Engineer: The target is HypA, the hydrogenase maturation nickel metallochaperone from Bacillota: MHEGAVCTEIIDIVSRAAAANDIRKVDEIILSVGPYSCLNPGQLNFYFEVAREGTCMAQASILVERDEALTGVSQMYIREIRGE

The starting antibody Fv, with heavy (HC) and light (LC) chains each numbered sequentially, is: VH: EVKLVESGGGLVQPGGSLRLACATSGFTFSDYSMSWVRQPPGKALEWLGFILSKEYGYTTEYSASVKGRFTISRDNSQSSLYLQMNTLRAEDSATYYCARYSKETKKNLGYWGQGTLVTVSA VL: DIVMTQSPSSLAVSAGEKVTMNCKSSQSILIPGNGINILAWYQQKPGQSPKLLIYWASNRASGVPDRFTGSGSGTDFALTISSVQAEDLAVYYCKQNFSGETFGGGTKLEIK

Structure prediction before any mutation:
Amino acid sequence: MHEGAVCTEIIDIVSRAAAANDIRKVDEIILSVGPYSCLNPGQLNFYFEVAREGTCMAQASILVERDEALTGVSQMYIREIRGE
Amino acid sequence: EVKLVESGGGLVQPGGSLRLACATSGFTFSDYSMSWVRQPPGKALEWLGFILSKEYGYTTEYSASVKGRFTISRDNSQSSLYLQMNTLRAEDSATYYCARYSKETKKNLGYWGQGTLVTVSA
Amino acid sequence: DIVMTQSPSSLAVSAGEKVTMNCKSSQSILIPGNGINILAWYQQKPGQSPKLLIYWASNRASGVPDRFTGSGSGTDFALTISSVQAEDLAVYYCKQNFSGETFGGGTKLEIK
């Protein structure tokens, strides 16, 4: 799994969630990953900066946290979006 | 003036190792992500990998063709980028370029060195 | 991996002529959320290092003459030189930055 592909998926999910909750500007995205995930926050945010351009996430960053309950190597979910 | 100068190329036998360096000047090195790109004689450019800036934790990514054999590193105190090449093969023969991503071109390679030639031959 | 295929592999034209060269990706490199195509064009003159010409499919890098125009979206992209000049003798490469980074095979432009 490539961090660029993850960014595309995050953009899609967060856009729908923001619309459903009337959030116009997303400030933070909390991504939960398992303890065995190879997902690198630095690489993720590097690709995200291009992918977020022109969206409600244009000023947002992704915070990555570990969740011991996620046992799959590529298992992840968006736990929270914060915005206005 | 942004300047990138590669060095360390030469002749090496298959299975051997070689370390390339890229000396940089004219910018705050730690603020910029860097790539290595190679070009076999008469053939296309091939991206090898990057090492990211301080903002992204200096993390690396490699192309499938070199992952496990090549290592990119940086010495921010000396403004220098390195490529360690192990287990070299004939198909690794190429001119090797270092290149810097540019913020104004939205993370595209805006500055390139002159290249250093690596020849892998028995 | 995303494969980038360029055509033609080479062409020769007279100075002043218009040329178009093509780049096709094996899958879409359009970011759905913002409509940005993560495609760049590089110029490499004989004996020189590559130079960035176009980023995001259609944006000219600083100092690139107006005669260079990038176009296309999704999987099909083109670089057009509206009036070729002698100094445009080069190999032109497209590159995707959507998933990893992959260069095309290049299009060699010669001036008759």

Analyst: All the structures and outcomes here are computed predictions, untested by experiment.

Engineer: HC F50, in CDR-H2, rests against target Q43, F46 and Y47. What does HC F50G do?

Analyst: It is predicted to be neutral. Glycine keeps none of those contacts, but HC T59 gains a hydrogen bond to target Q43, and HC K106 one to the target E49 backbone. These may offset the missing ring. The starting design remains the current lead.

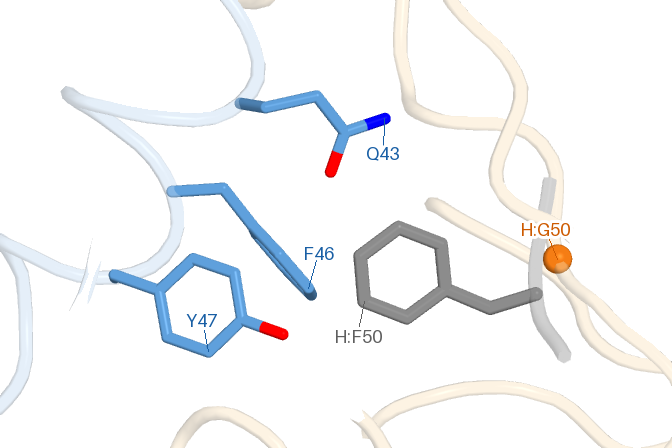
HC F50G beside target Q43, F46 and Y47, with the old side chain gray, the new residue orange and the target blue. These views use one predicted model apiece and draw its polar contacts as dashes; a bond that most other predictions lack is treated as absent in the text.

Engineer: LC N34, in CDR-L1, hydrogen-bonds to the target backbone at V50, A51 and E53. How does LC N34I fare?

Analyst: The edit is predicted to be strongly deleterious, and the mutant has no reliable pose. Isoleucine's side chain cannot form hydrogen bonds, which is the likely reason.

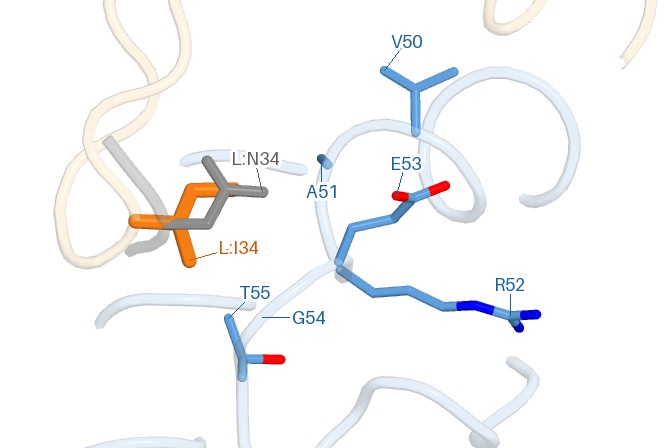
LC N34I with target V50 through T55.

Engineer: LC F98, in CDR-L3, only grazes target G4 and T8. What about LC F98L?

Analyst: That is predicted to be neutral. Leucine brushes target G4 and Y47, apparently trading one marginal hydrophobic contact for another.

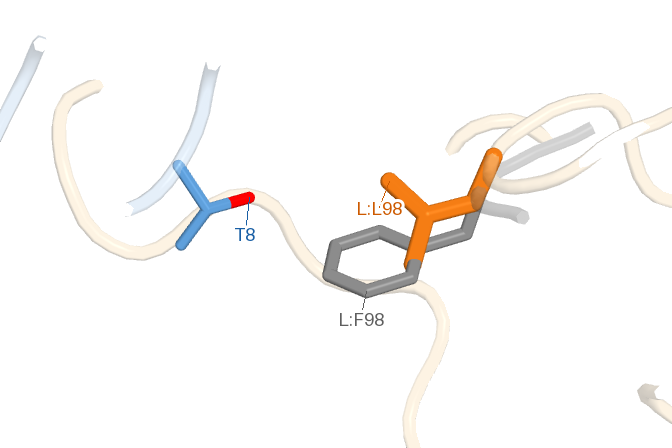
LC F98L with target T8.

Engineer: HC T59, in CDR-H2, lies against target N40. What happens with HC T59H?

Analyst: This too is predicted to be neutral. Histidine hydrogen-bonds to target N40 and Q43, but HC E61 now sits near target E3, and their repulsion may cancel the gain.

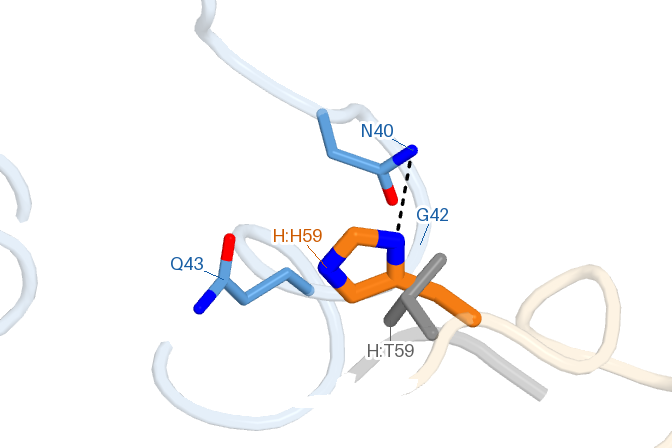
HC T59H with target N40, G42 and Q43.

Engineer: Back at the ring touching target Q43, F46 and Y47, what does HC F50R do?

Analyst: It is predicted to be beneficial, and this mutant becomes the current lead. Arginine retains contact with target F46 while hydrogen-bonding to Q43 and Y47. Its long stem and polar tip probably suit this partly aromatic, partly polar patch.

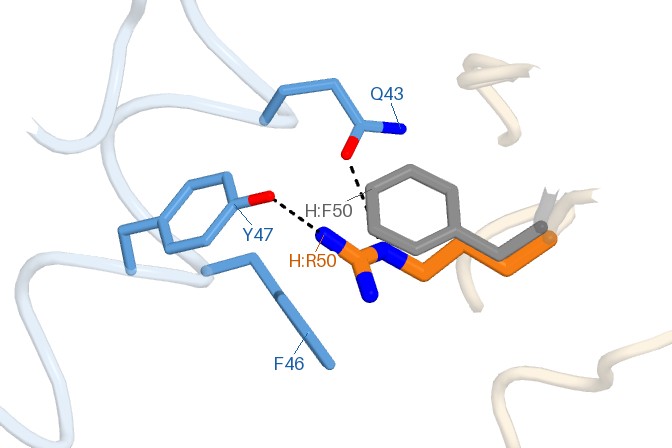
HC F50R with target Q43, F46 and Y47.

Engineer: One mutant combines HC E55I, HC T59S, LC I36W and LC I38T. Beforehand, HC E55 is near target E49, HC T59 bonds to target N40 and Q43, LC I36 touches target E53, and LC I38 skims target V50. The result?

Analyst: Together they are predicted to be neutral, and none is kept. HC I55 removes a like-charge pairing, HC S59 preserves the hydrogen bonds, and LC W36 covers target V50 and E53. However, LC T38 has no stable contact, and LC W56 loses target E53. Gains and losses may balance.

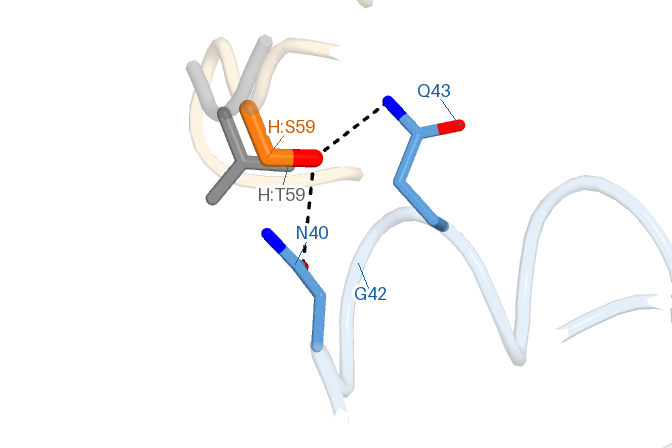
HC T59S with target N40, G42 and Q43.

Engineer: What if LC N34H replaces the asparagine holding the target backbone at V50, A51 and E53?

Analyst: The edit is predicted to be deleterious. Histidine bonds to the backbone of target G54 instead. Though polar, its ring seems unable to reproduce the amide's geometry.

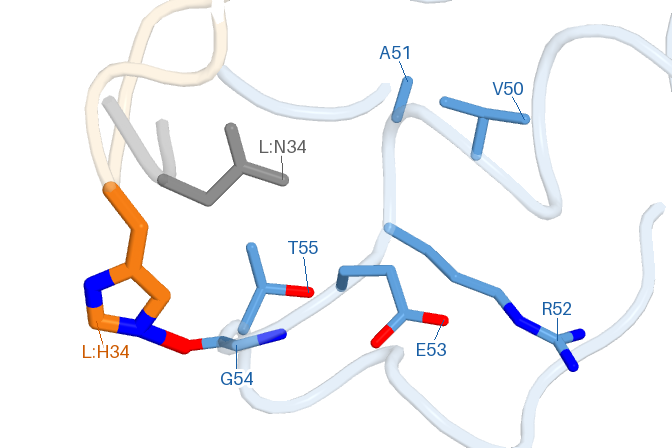
LC N34H with target V50 through T55.

Engineer: LC S99, in CDR-L3, hydrogen-bonds to target H2. How about LC S99D?

Analyst: Predicted to be beneficial, it joins HC F50R in the current lead. Aspartate keeps that bond, fits against target H2 and G4, and bonds to the G4 backbone, although HC E61 loses its bond to target H2. A carboxylate often suits the exposed backbone NH groups at the start of a helix, which may explain the gain.

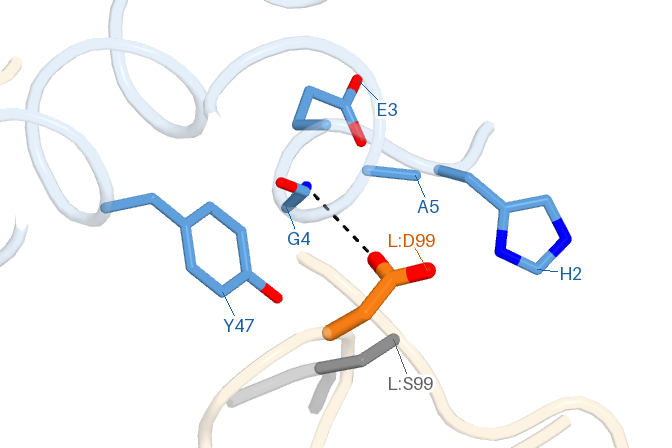
LC S99D with target H2 through A5 and Y47.

Engineer: Now take HC R50G, HC K107Y, LC G33R and LC F98N together. HC R50 bonds to target Q43 and Y47, while HC K107, in CDR-H3, touches target F46 and V50 and pairs with E49. LC G33 grazes target T55, and LC F98 now meets target T8.

Analyst: This mutant is predicted to be strongly deleterious. HC Y107 contacts target F46, Y47 and V50, and LC R33 forms a salt bridge with target D12. But HC G50 and LC N98 make no lasting contact, and the lysine's salt bridge disappears. The losses probably outweigh the gains, though no single edit can be blamed.

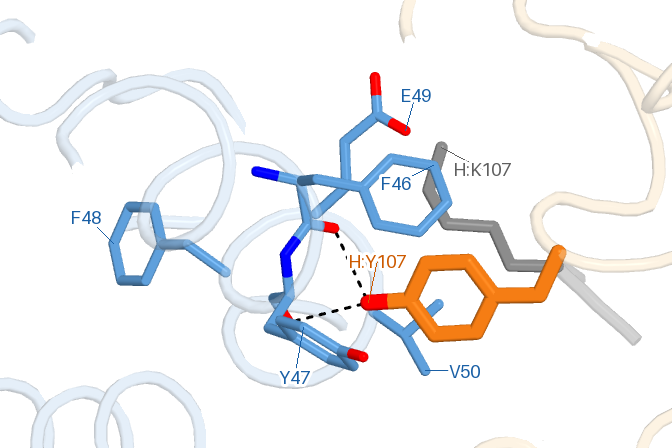
HC K107Y with target F46 through V50.

Engineer: HC E55, in CDR-H2, sits near another negative charge, target E49. What does HC E55K give?

Analyst: The reversal is predicted to be neutral and is not kept. Lysine does form a salt bridge with target E49, so the contacts alone do not explain the result.

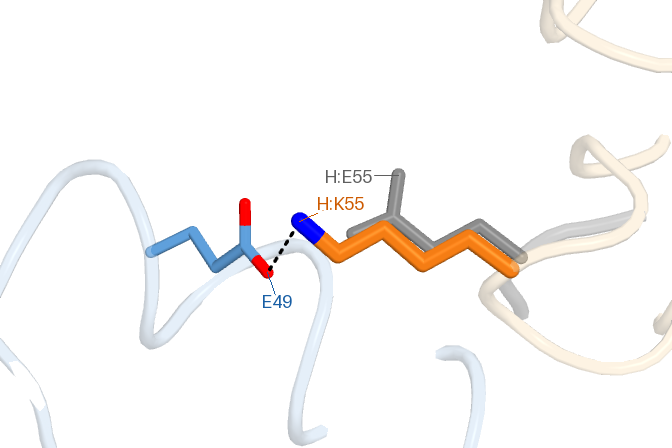
HC E55K with target E49.

Engineer: What about HC Y56F, HC K107M, LC G33L and LC I38V? HC Y56, in CDR-H2, lies over target G42, N45 and F46 and hydrogen-bonds to E49. HC K107 spans target F46, E49 and V50, while LC G33 and LC I38 just reach target T55 and V50, respectively.

Analyst: The combination is predicted to be beneficial, and all four edits enter the current lead. HC F56 keeps the same neighbours without the hydrogen bond. HC M107 gives up the salt bridge and settles against target F46, Y47 and V50. LC L33 reaches target I11, S15 and T55, while LC V38 remains peripheral. Better hydrophobic coverage is a plausible cause, but the edits share the credit.

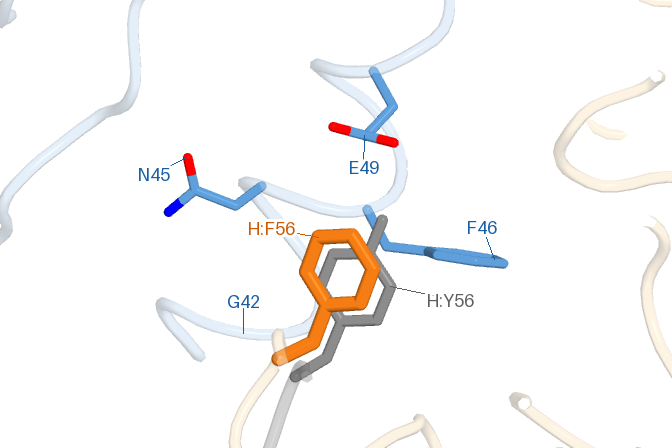
HC Y56F with target G42, N45, F46 and E49.

Engineer: LC N34 still bonds to the target backbone at V50, A51 and E53. How does LC N34L do?

Analyst: It is predicted to be strongly deleterious, with no dependable placement of the antibody. As with isoleucine, the likely problem is a side chain that offers that backbone no hydrogen bonds.

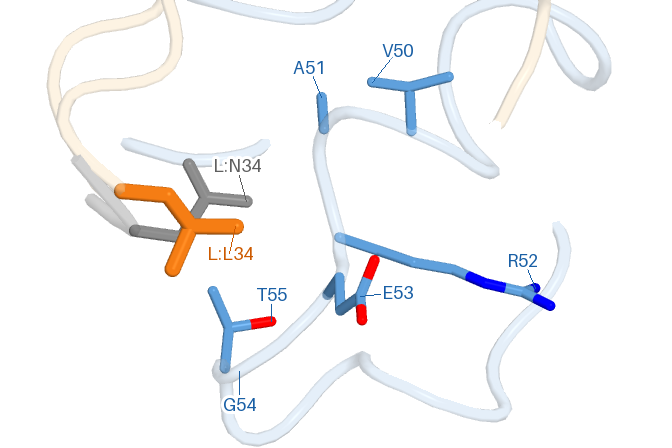
LC N34L with target V50 through T55.

Engineer: LC F98 leans on target T8. And LC F98Y?

Analyst: The added hydroxyl is predicted to be neutral, so phenylalanine stays. Tyrosine hydrogen-bonds to target T8, seemingly an even exchange for the packing.

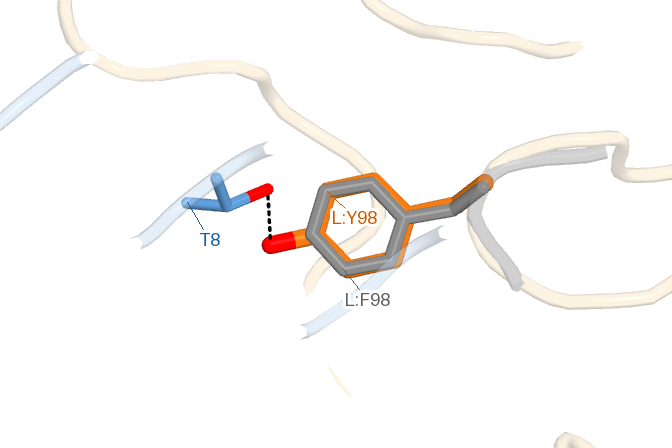
LC F98Y with target T8.

Engineer: Consider HC R50K, HC L52M, HC F56S and HC T59D, all in CDR-H2. The arginine bonds to target Q43 and Y47, the leucine touches target Q43 and F46, the phenylalanine covers target G42, N45, F46 and E49, and the threonine bonds to target N40 and Q43.

Analyst: The set is predicted to be strongly deleterious. HC K50 loses target Y47, HC S56 touches only target G42, and HC D59 exchanges its hydrogen bonds for one to the target G42 backbone. HC M52 keeps its neighbours and adds target G42. HC E61 also loses its bond to target Y47. A looser hold around target F46 and Y47 may be responsible, but the individual effects cannot be separated.

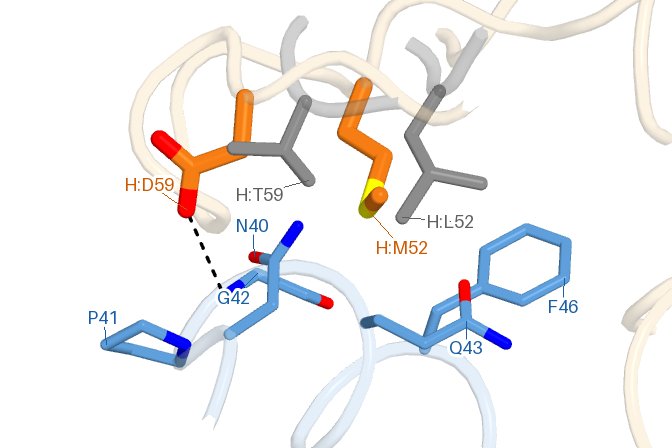
HC T59D and HC L52M with target N40 through Q43 and F46.

Engineer: HC Y101, in CDR-H3, sits against target F46. What follows from HC Y101K?

Analyst: That edit is predicted to be deleterious. Lysine still touches target F46, but HC S33 no longer does, and HC T59 loses its bond to target N40. HC K106 swaps a backbone bond for a salt bridge at target E49. A rigid ring may support this region better than a flexible, charged chain.

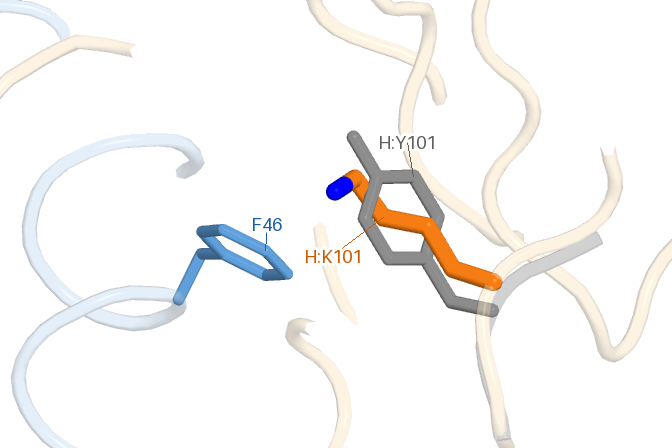
HC Y101K with target F46.

Engineer: What does LC F98N do by itself to the contact with target T8?

Analyst: Alone, it is predicted to be deleterious. Asparagine leaves target T8 and only brushes G4 and Y47, while neighbouring LC D99 loses its hold on target G4. Since leucine and tyrosine are tolerated, hydrophobic bulk here may help position the loop.

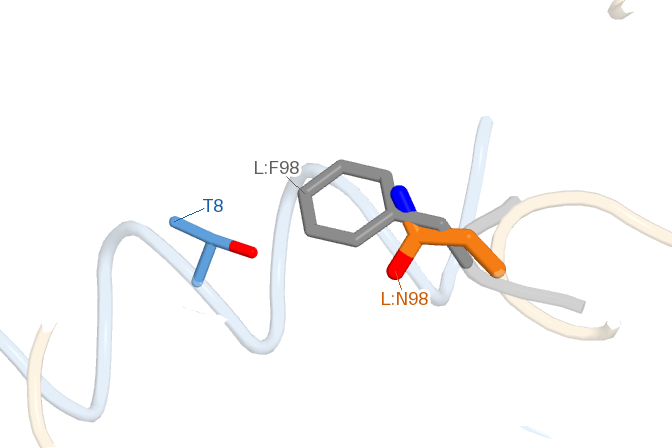
LC F98N with target T8.

Engineer: And LC N34D, at the residue bonded to the backbone of target V50, A51 and E53?

Analyst: Aspartate is predicted to be deleterious there. It makes no persistent contact, and nearby CDR-L1 contacts shift. It has asparagine's shape but lacks the amide donor, which backbone carbonyls would presumably need.

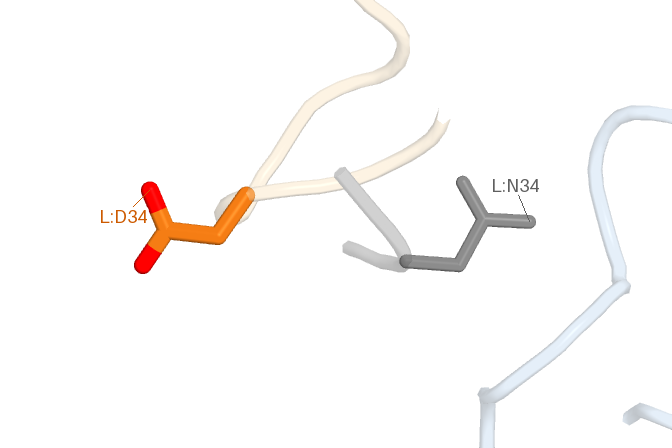
LC N34D, with the old binder laid onto the new pose and no target residue close enough to draw.

Engineer: Which design comes out best overall?

Analyst: The current lead, carrying HC F50R, HC Y56F, HC K107M, LC G33L, LC I38V and LC S99D. It is predicted to be far better than the start, with a confidently modelled interface: VH: EVKLVESGGGLVQPGGSLRLACATSGFTFSDYSMSWVRQPPGKALEWLGRILSKEFGYTTEYSASVKGRFTISRDNSQSSLYLQMNTLRAEDSATYYCARYSKETKMNLGYWGQGTLVTVSA VL: DIVMTQSPSSLAVSAGEKVTMNCKSSQSILIPLNGINVLAWYQQKPGQSPKLLIYWASNRASGVPDRFTGSGSGTDFALTISSVQAEDLAVYYCKQNFDGETFGGGTKLEIK

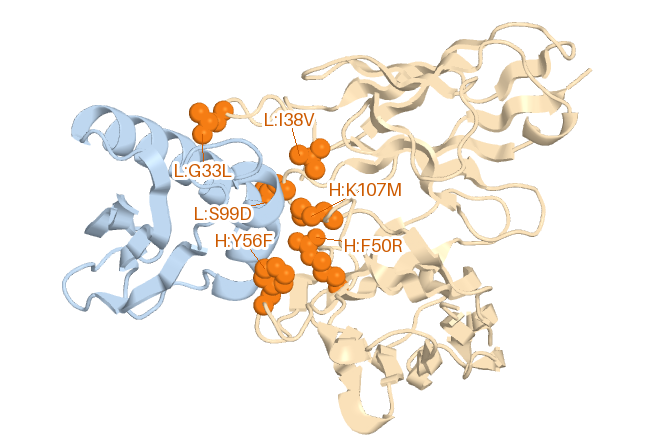
The final complex, with the target pale blue, the binder pale orange and side chains that differ from the start as orange spheres.

Engineer: What does this target want from a binder?

Analyst: The predictions favor hydrophobic coverage of target F46, Y47 and V50, bordered by well-placed hydrogen bonds. HC L52, HC F56, HC Y101 and HC M107 supply that coverage, and LC L33 extends it to target I11, though the hydrophobic edits are supported only as a group. The favored polar residues are HC R50, reaching target Q43 and Y47, LC D99 at target H2 and G4, and LC N34, whose small amide holds the target backbone. LC position 98 suits a bulky, largely nonpolar side chain.

They disfavor replacing LC N34, putting lysine at HC 101 or asparagine at LC 98, and removing several CDR-H2 contacts at once. An added salt bridge or hydrogen bond, as with HC E55K or HC T59H, does not by itself ensure better predicted binding.